# A minibinder against a Bacteroidota Aha1-like domain

The binder covered a surface where a helix of the target, and the loop leading into it, lie beside the target's N-terminal segment. The target was an Activator of Hsp90 ATPase homologue 1/2-like C-terminal domain-containing protein from Bacteroidota.

Target sequence: MSSEIYVEAQMLIRASIEDVFEAFINPDLTVNFWFTKSTGRLEEGETITWEWEMYDARSEVKVLQIVPNSLIKTEWGDPSSRVDYEFKKMKEGTLVIIKSYGFSQTGEDLLKIINDNTGGFTTVLDGCKAYLEHGINLNLIKDKFPKK

Starting minibinder, 63 residues: SPPTEEEREMLEEFRQRGGYDYYPPGLARAVALHLIRELRAEGNTPEETVEKVVEIFDRVMNQ

Computed backbone of the complex, before any changes:
């Protein structure tokens, strides 16, 4: 059981907590820096589907808890694991903290998912920052693993 | 749960073999401990366990 291992990524985003929180709740916004399709907004107790079309990948996302402008708790991936999003108001904007944990993988596969999530969530936050602060879609997710 | 003395010895050998060359060091230690426990439960000796952990890190981090 690997429940004590956390992958953590964080970023100060120079926007209001309401705008930053909405960017993660509302797929009309999130598709500008992360997944490319969603079956709906994040709502507590619901299950939705995210798609990364450029990778022909998808995941069901269980929305375990939402505290407006503060916290989103989810479970997704294959095999599934926990991903929590924390939002903290700062003088300069909003600190977003993404914590990934509860991995069921073993051996080499555990290290692989930890490595992938460390880089992946950092890239998501960088893209979110560019989008919300500057109105720019940098295509970071797509360009991270370009087709050869 | 905190590492046992045997586990700390294996973690120290992992560190001495460059295991903390992978960023971030605290996460590398946590993952190494997890792998140590899995490999020990599978019947590997302490020496075999450290070798395998080093091999896993090298393979994944140098891909």
């Amino acid at each position: 059981m690997s429940s004590e291992i956390y992958v953590e990524a964080q970023m100060l985003i120079r926007a209001s907590i309401e705008d930053v929180f909405e960017a993660f709740i509302n797929p009309d916004l999130t598709v500008n820096f992360w997944f490319t399709k969603s079956t709906g907004r994040l709502e507590e107790g619901e299950t939705i589907t995210w798609e990364w079309e450029m990778y022909d990948a998808r995941s069901e996302v269980k929305v375990l808890q939402i505290v407006p402008n503060s916290l989103i708790k989810t479970e997704w991936g294959d095999p599934s694991s926990r991903v929590d999003y924390e939002f903290k108001k700062m003088k300069e904007g909003t600190l977003v903290i993404i914590k990934s944990y509860g991995f069921s993988q073993t051996g080499e596969d555990l290290l692989k998912i930890i490595n992938d999530n460390t880089g992946g969530f950092t890239t998501v936050l960088d893209g979110c920052k560019a989008y919300l602060e500057h109105g720019i879609n940098l295509n970071l997710i797509k360009d991270k693993f370009p087709k050869k | 749960s905190p590492p046992t003395e045997e586990e700390r010895e294996m973690l120290e050998e992992f560190r001495q073999r460059g295991g903390y060359d992978y960023y971030p060091p605290g996460l590398a230690r946590a993952v190494a401990l997890h792998l140590i426990r899995e490999l020990r439960a599978e019947g590997n000796t302490p020496e075999e366990t450290v070798e395998k952990v080093v091999e896993i890190f090298d393979r994944v981090m140098n891909q």

All structures and shifts in binding were computed, and none was measured. Each variant was made from, and compared with, the best design so far, called the incumbent. Changed residues always belong to the binder.

## The binder's second and third helices

Variant 1 changed Gln16 to Glu in helix 1, Leu39 to Phe in helix 2, and Phe57 to Trp and Met61 to Phe in helix 3. The starting design had no reliable placement on the target, so their contacts were unknown. Following these changes, the target was predicted to be bound about as well as before. The variant could not be placed either, and the starting design remained the incumbent.

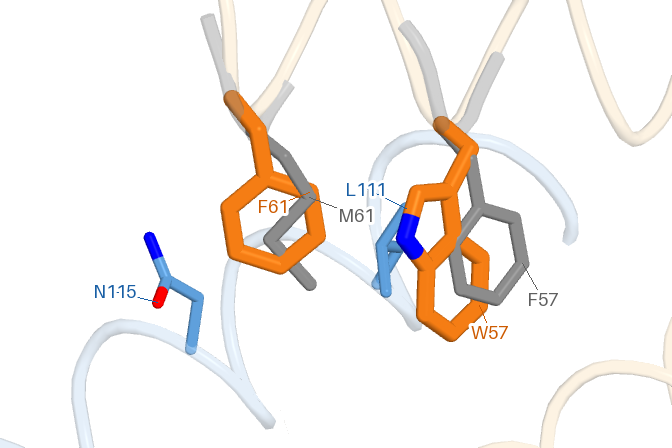
Met61 to Phe and Phe57 to Trp are shown with target Leu111 and Asn115, with old side chains gray, new ones orange and target residues blue. Only one of the repeated predictions is pictured each time, with dashes for its possible hydrogen bonds; a bond that most other predictions lack is treated as absent in the text.

Variant 2 changed only Val31 to Leu, in helix 2, again with no known contacts. Against the target, it performed far better in prediction and became the incumbent. A defined complex emerged, with Leu31 resting on target Ile5, Leu110 and Leu111. In this background, the longer side chain probably helped reach a hydrophobic patch spanning the target's N-terminal segment and helix.

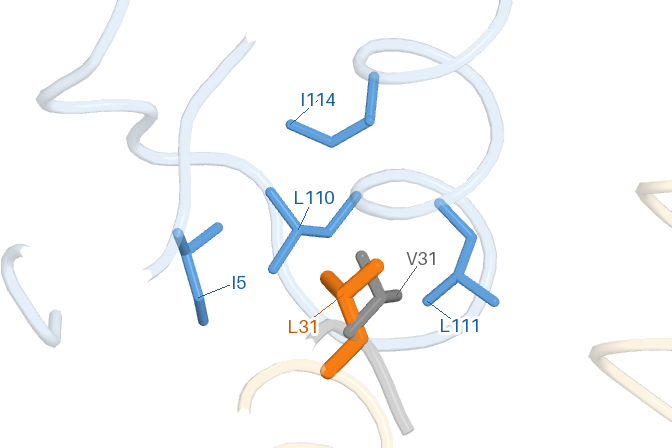
Val31 to Leu is shown with target Ile5, Leu110, Leu111 and Ile114.

## Around target Ile5, Thr106 and Gly107

Variant 3 changed Ala30 to Val, His34 to Phe, Leu35 to Ala and Arg59 to Lys. Ala30 had touched target Glu4 and Ile5, and Leu35 target Gly107 and Leu111. His34 had met target Thr106 and Leu110 and hydrogen-bonded to the Gly107 backbone, while Arg59 had formed a salt bridge with target Glu108. Predicted affinity fell sharply relative to the incumbent, and no dependable pose remained. Phe cannot make histidine's hydrogen bond and Ala offers less packing surface than Leu, so both may have contributed.

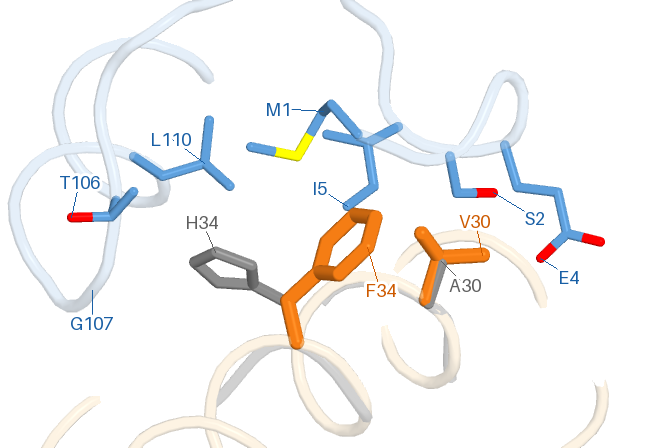
His34 to Phe and Ala30 to Val are shown near target Glu4, Ile5, Thr106, Gly107 and Leu110, with the variant laid onto the earlier pose.

Variant 4 changed Leu27 to Glu, Ala30 to Val, Glu38 to Gln and Met61 to Ile. Leu27 and Ala30 had leaned on target Ile5, Glu38 had hydrogen-bonded to target Thr106 and the Gly107 backbone, and Met61 had grazed target Asn115. Applied to the incumbent, the set was predicted to be strongly detrimental to binding. The placement became uncertain. A carboxylate beside the target's Ile5 was one plausible cost.

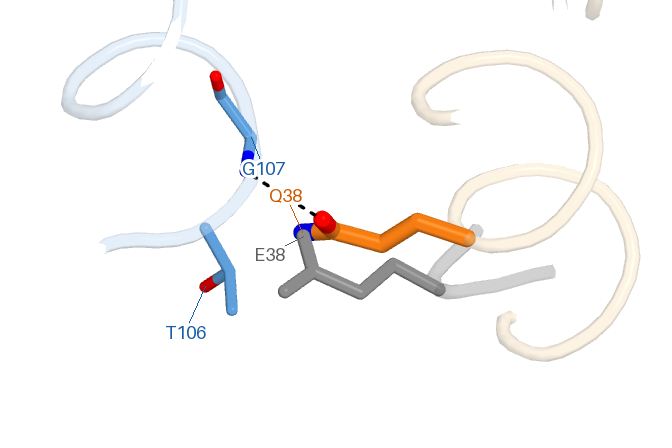
Glu38 to Gln is shown with target Thr106 and Gly107.

Variant 5 changed Leu27 to Arg, Ala30 to Gly, Glu38 to Ala and Gln63 to Phe. The helix 2 residues had engaged target Glu4, Ile5, Thr106 and Gly107, while terminal Gln63 had no lasting contact. In the calculations, these changes appeared to compromise binding severely. No reliable complex formed. Ala cannot supply Glu38's side-chain hydrogen bonds, Gly tends to loosen helices, and position 27 had again become charged.

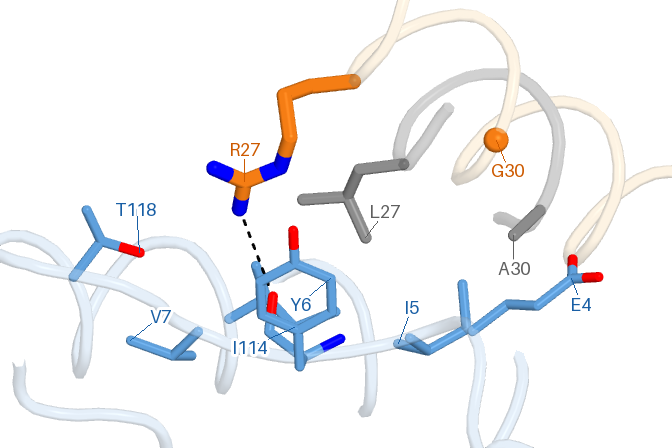
Leu27 to Arg and Ala30 to Gly are shown with target Glu4, Ile5, Tyr6, Val7, Ile114 and Thr118.

## Along the target helix

Variant 6 changed His34 to Phe, Glu38 to Lys, Val60 to Leu and Gln63 to Gly. His34 and Glu38 had both bonded to the target's Gly107 backbone, Val60 had sat against target Glu108, Leu111 and Lys112, and Gln63 had been free. Following these changes, the target was expected to be bound far worse than by the incumbent. The pose was unresolved. Backbone amides at the start of a helix suit an acidic partner, so reversing the charge at position 38 may have hurt.

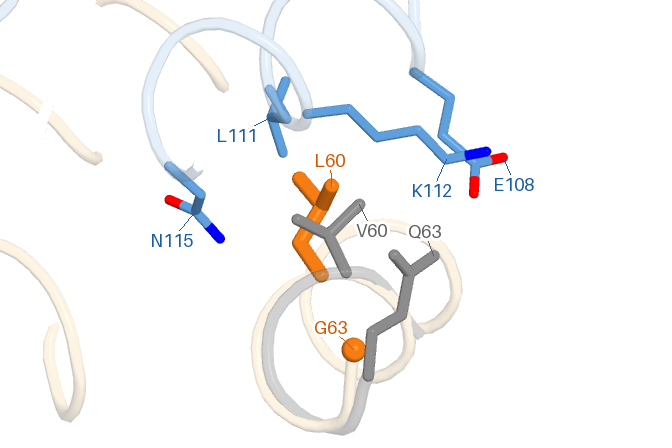
Val60 to Leu and Gln63 to Gly are shown with target Glu108, Leu111, Lys112 and Asn115, with the variant laid onto the earlier pose.

Variant 7 changed only Tyr23 to Leu, in the loop before helix 2. Tyr23 had packed against target Asn115 and hydrogen-bonded to it. Against the target, the variant performed far worse than the incumbent in prediction. Leu23 made no persistent contact. Binder Ala30 also lost target Ile5, Leu35 lost target Leu111, and Glu38 lost its bond to target Thr106. In this background, the tyrosine seemed to steady the wider interface.

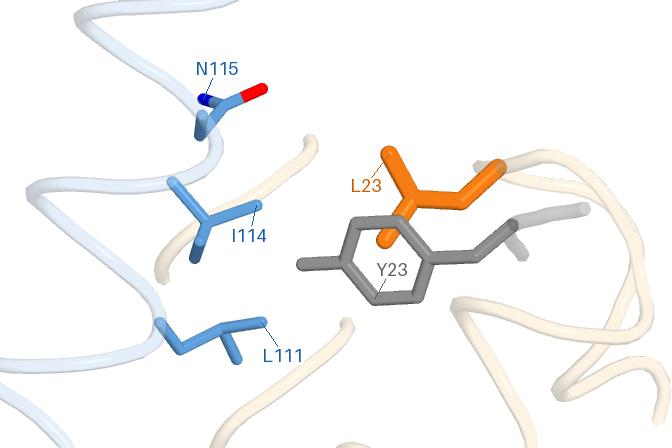
Tyr23 to Leu is shown with target Leu111, Ile114 and Asn115.

Variant 8 changed Ala30 to Val, Leu31 to Val, His34 to Leu and Ile56 to Asn. The helix 2 residues had covered target Ile5, Leu110, Leu111 and their neighbors, and Ile56 had touched target Glu108. Computed affinity decreased steeply from the incumbent's, leaving no credible pose. The set undid the earlier helpful change and removed histidine's hydrogen bond, though neither effect was isolated here.

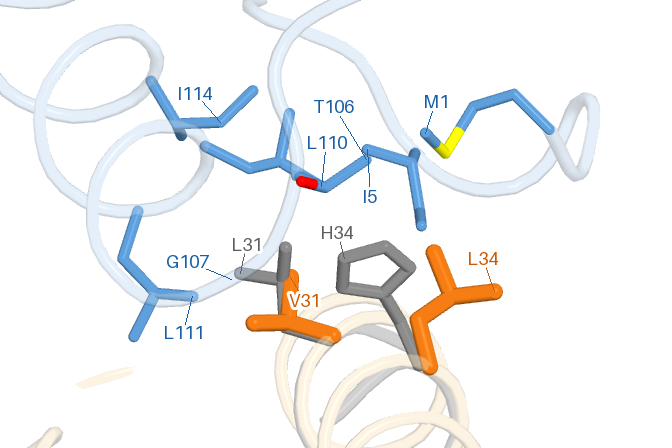
His34 to Leu and Leu31 to Val are shown near target Ile5, Gly107, Leu110 and Leu111, with the variant laid onto the earlier pose.

Variant 9 changed Leu35 to Asp, Ile56 to Glu, Met61 to Glu and Gln63 to Tyr. Leu35 had contacted target Gly107 and Leu111, Ile56 target Glu108, and Met61 only the edge of target Asn115, with Gln63 unengaged. Applied together, these changes were predicted to be highly detrimental. The binder had no settled position. New acids near the target's Glu108 and hydrophobic Leu111 probably brought both repulsion and a cost for shedding water.

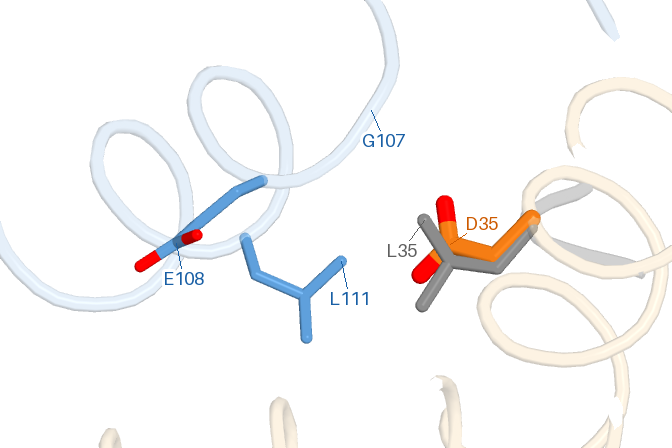
Leu35 to Asp is shown with target Gly107, Glu108 and Leu111, with the variant laid onto the earlier pose.

Variant 10 changed Tyr23 to Leu, Leu31 to Val, Phe57 to Trp and Met61 to Phe. Tyr23 had bonded to target Asn115, which Met61 had only brushed. Leu31 had covered target Ile5, Leu110 and Leu111, and Phe57 had also met Leu111. In the calculations, the combination appeared to boost binding, and it became the incumbent.

Trp57 stayed on target Leu111, Phe61 packed against Leu111 and Asn115, and binder Ile56 gained Leu111. Val31 met target Ile5 and Ile114, while Leu23 only skimmed the target helix. Binder Leu27 moved from target Ile5 to Ile114, His34 gained Ile5, and Ala30 lost its packing. Each change had appeared before without a gain, so the benefit probably depended on the combination, perhaps through fuller burial of target Leu111 in a slightly shifted fit.

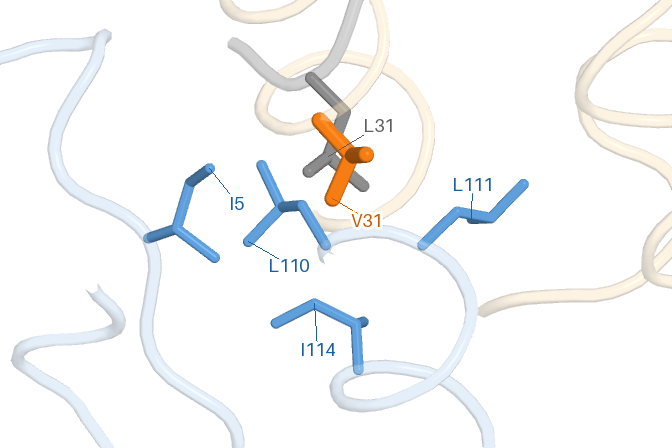
Leu31 to Val is shown with target Ile5, Leu110, Leu111 and Ile114.

## The rim and the face opposite target Glu108

Variant 11 changed Ser1 to Thr, Leu23 to Phe, Glu38 to Asp and Ile56 to Asn. Ser1 had been free and Leu23 in light contact. Glu38 had bonded to the target's Gly107 backbone, and Ile56 had packed on target Glu108 and Leu111. Following these changes, the target was predicted to be bound much worse than by the incumbent. No trustworthy pose was found. Asp may have been too short for the backbone bond, and Asn too polar to cover Leu111.

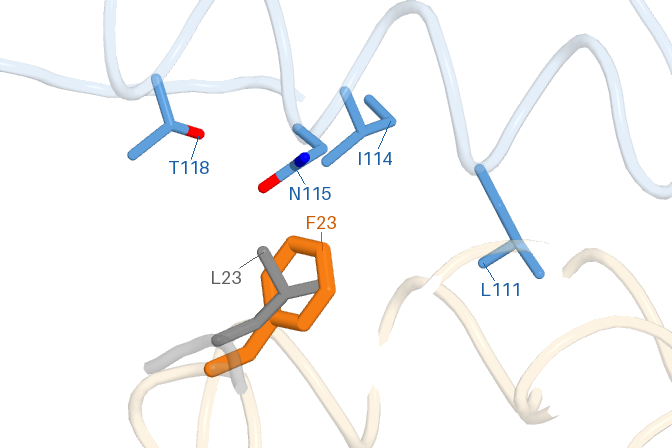
Leu23 to Phe is shown with target Leu111, Ile114, Asn115 and Thr118.

Variant 12 changed Gly26 to Glu, at a helix 2 position with no regular target contact. Against the target, it performed on par with the incumbent in prediction and was not kept. Glu26 made no lasting contact either, which probably explained the tolerance.

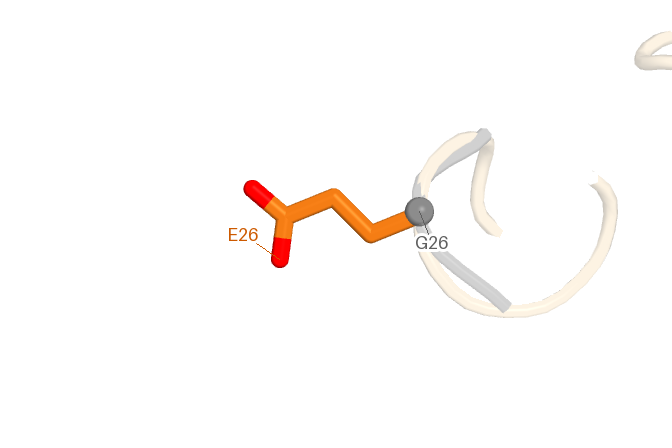
Gly26 to Glu is shown, with no target residue close enough to draw.

Variant 13 changed Pro3 to Gln, Leu27 to Thr, Ile56 to Trp and Arg59 to Asn. Pro3 had been unengaged, Leu27 had rested on target Ile114, Ile56 on target Glu108 and Leu111, and Arg59 had paired with Glu108. Modelled affinity dropped far below the incumbent's. Thr27 only grazed target Tyr6 and Ile114, although binder Leu23 gained Ile114. Trp56 met target Gly107 and Glu108 but not Leu111, and Asn59 replaced the salt bridge with a hydrogen bond. Thinner hydrophobic packing and the lost charge pair were likely costs.

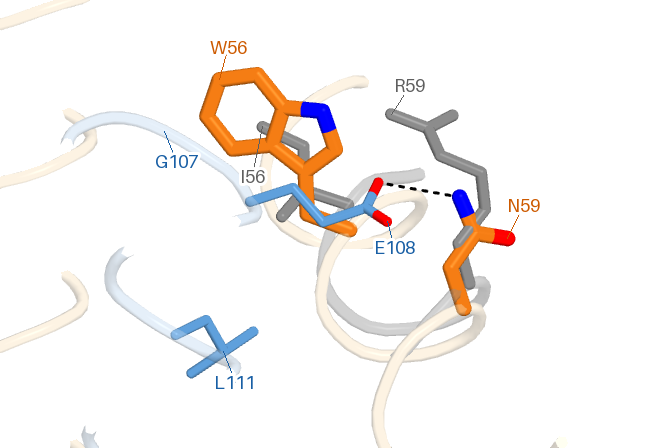
Ile56 to Trp and Arg59 to Asn are shown with target Gly107, Glu108 and Leu111.

Variant 14 changed Val54 to Ile, at a helix 3 position without sustained target contact. Applied to the incumbent, it was predicted to be neutral for binding and was not carried forward. Ile54 likewise stayed off the target, so its extra carbon apparently added nothing to the interface.

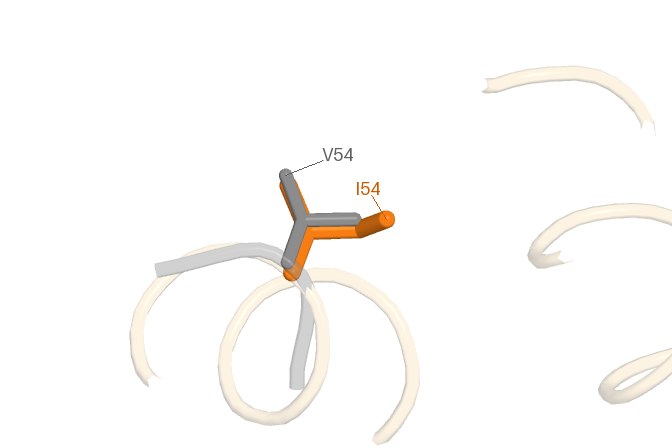
Val54 to Ile is shown, with no target residue near enough to draw.

## Helix 3 and target Leu111

Variant 15 changed Ser1 to Gln, Ile56 to Arg, Arg59 to Lys and Phe61 to Tyr. Ser1 had been free, while the helix 3 residues had held target Glu108, Leu111 and Asn115. In the calculations, the set appeared to compromise binding heavily. The binder took a different pose, with Arg56 bonded to target His134, Tyr61 against target Arg14, Glu133 and His134, and Lys59 unpaired. The more polar face may have suited Leu111 poorly, and new hydrogen bonds elsewhere did not compensate.

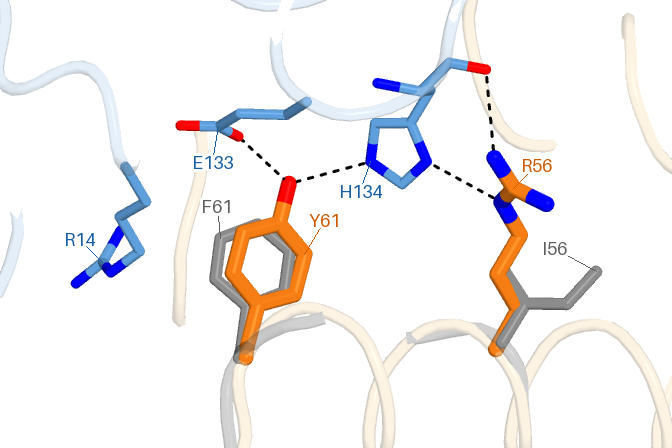
Phe61 to Tyr and Ile56 to Arg are shown with target Arg14, Glu133 and His134, with the old binder laid onto the new pose.

Variant 16 changed Pro2 to Leu, Leu35 to Thr, Ile56 to Tyr and Trp57 to Tyr. Pro2 had no stable contact, Leu35 had lain on target Gly107, and Ile56 and Trp57 had shared target Leu111. Following these changes, the target was expected to be bound far worse than by the incumbent. The complex became ill-defined. Added hydroxyls and altered shapes may have disrupted this tight nonpolar cluster.

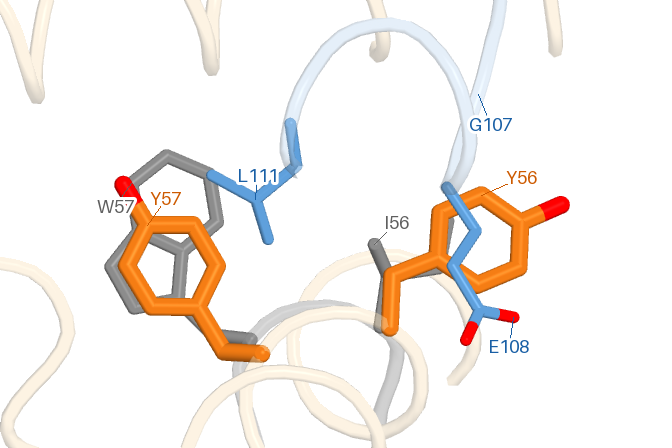
Ile56 to Tyr and Trp57 to Tyr are shown with target Gly107, Glu108 and Leu111.

Variant 17 changed only Phe61 to Gln. The ring had packed against target Leu111 and Asn115. Against the target, the variant performed much worse than the incumbent in prediction. Gln61 merely brushed Asn115, and binder Ile56 also lost Leu111. Closer packing of binder Leu23 on target Ile114 and Thr118 did not make up for this. The phenyl ring seemed both to cover Leu111 and to keep helix 3 seated.

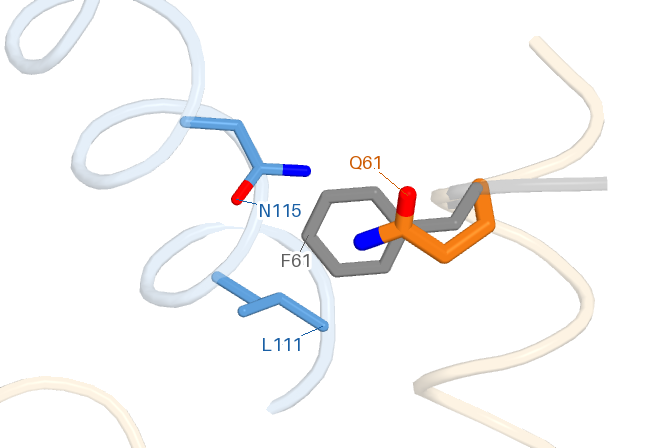
Phe61 to Gln is shown with target Leu111 and Asn115.

## Helix 2 and its surroundings

Variant 18 changed Gly26 to Glu, Arg29 to Glu, Leu39 to Phe and Arg40 to Lys, none of which had steadily touched the target. Predicted affinity increased over the incumbent's, and this variant replaced it. The new side chains also stayed off the target. Elsewhere, binder Leu27 gained target Val7, Val31 gained target Leu110 and Ile56 gained target Gly107, while Val60 lost target Lys112. Direct contacts did not explain the gain, which may have come from altered charge or helix packing. Gly26 to Glu had been neutral alone.

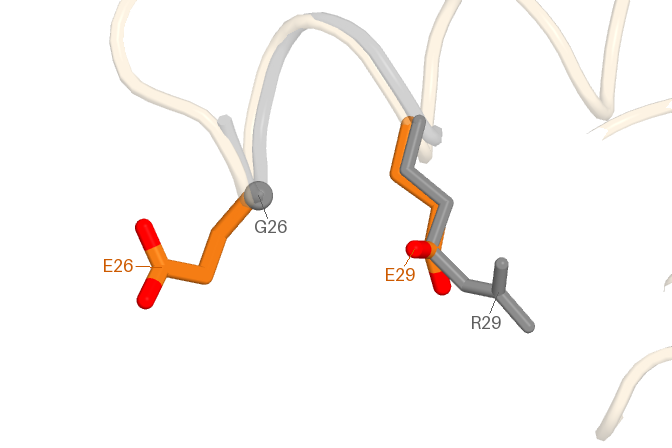
Gly26 to Glu and Arg29 to Glu are shown, with no target residue within drawing distance.

Variant 19 changed Ala30 to Gln, Val31 to Met, Arg37 to Thr and Trp57 to Val. Ala30 had grazed target Ile5, and Arg37 had been unengaged. Val31 had nestled among target Ile5, Leu110, Leu111 and Ile114, and Trp57 had covered Leu111. Applied to the incumbent, the set was predicted to be very detrimental. No convincing pose survived. Met may have crowded the patch, while Val57 probably left Leu111 more exposed.

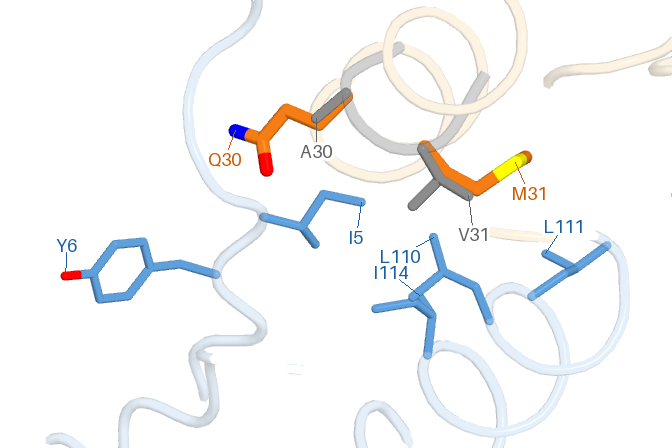
Val31 to Met and Ala30 to Gln are shown with target Ile5, Tyr6, Leu110, Leu111 and Ile114.

## The interface as a whole

Variant 18 was the best design overall, with a confidently modelled interface and far better predicted binding than the start. It carried Leu23, Glu26, Glu29, Phe39, Lys40, Trp57 and Phe61, with position 31 back at Val.

Final sequence: SPPTEEEREMLEEFRQRGGYDYLPPELAEAVALHLIREFKAEGNTPEETVEKVVEIWDRVFNQ

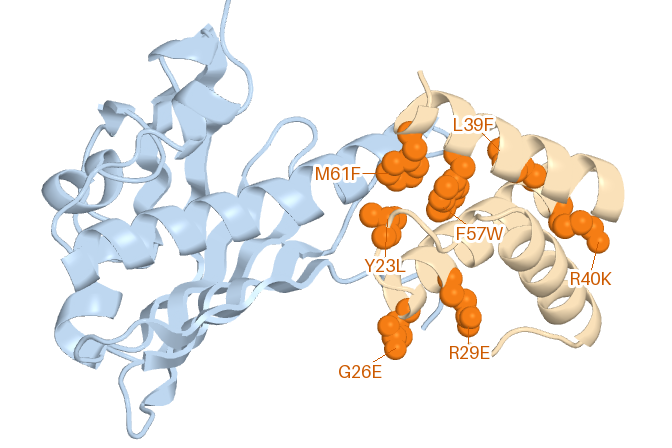
The final complex is shown with the target pale blue, the binder pale orange and side chains that differ from the start as orange spheres.

The predictions favored hydrophobic cover for target Leu111, supplied by binder Val31, Ile56, Trp57, Val60 and Phe61, with the most direct evidence for Phe61. Binder Leu27, Val31 and His34 extended that cover over target Ile5, Val7, Leu110 and Ile114, and Leu35 lay on target Gly107. Positions 23 and 31 depended on context: Tyr and Leu suited the earlier interface, whereas Leu and Val worked alongside Trp57 and Phe61.

At the polar edge, the predictions favored Glu38 for the target's Gly107 backbone and Arg59 for its Glu108, although these were only ever changed in groups. They disfavored variants that put charged or polar side chains at binder positions 27, 35, 56 or 61, or that shrank Trp57. The models left most room for variation at positions off the interface, such as 26 and 54, provided the nonpolar cluster around target Leu111 stayed intact.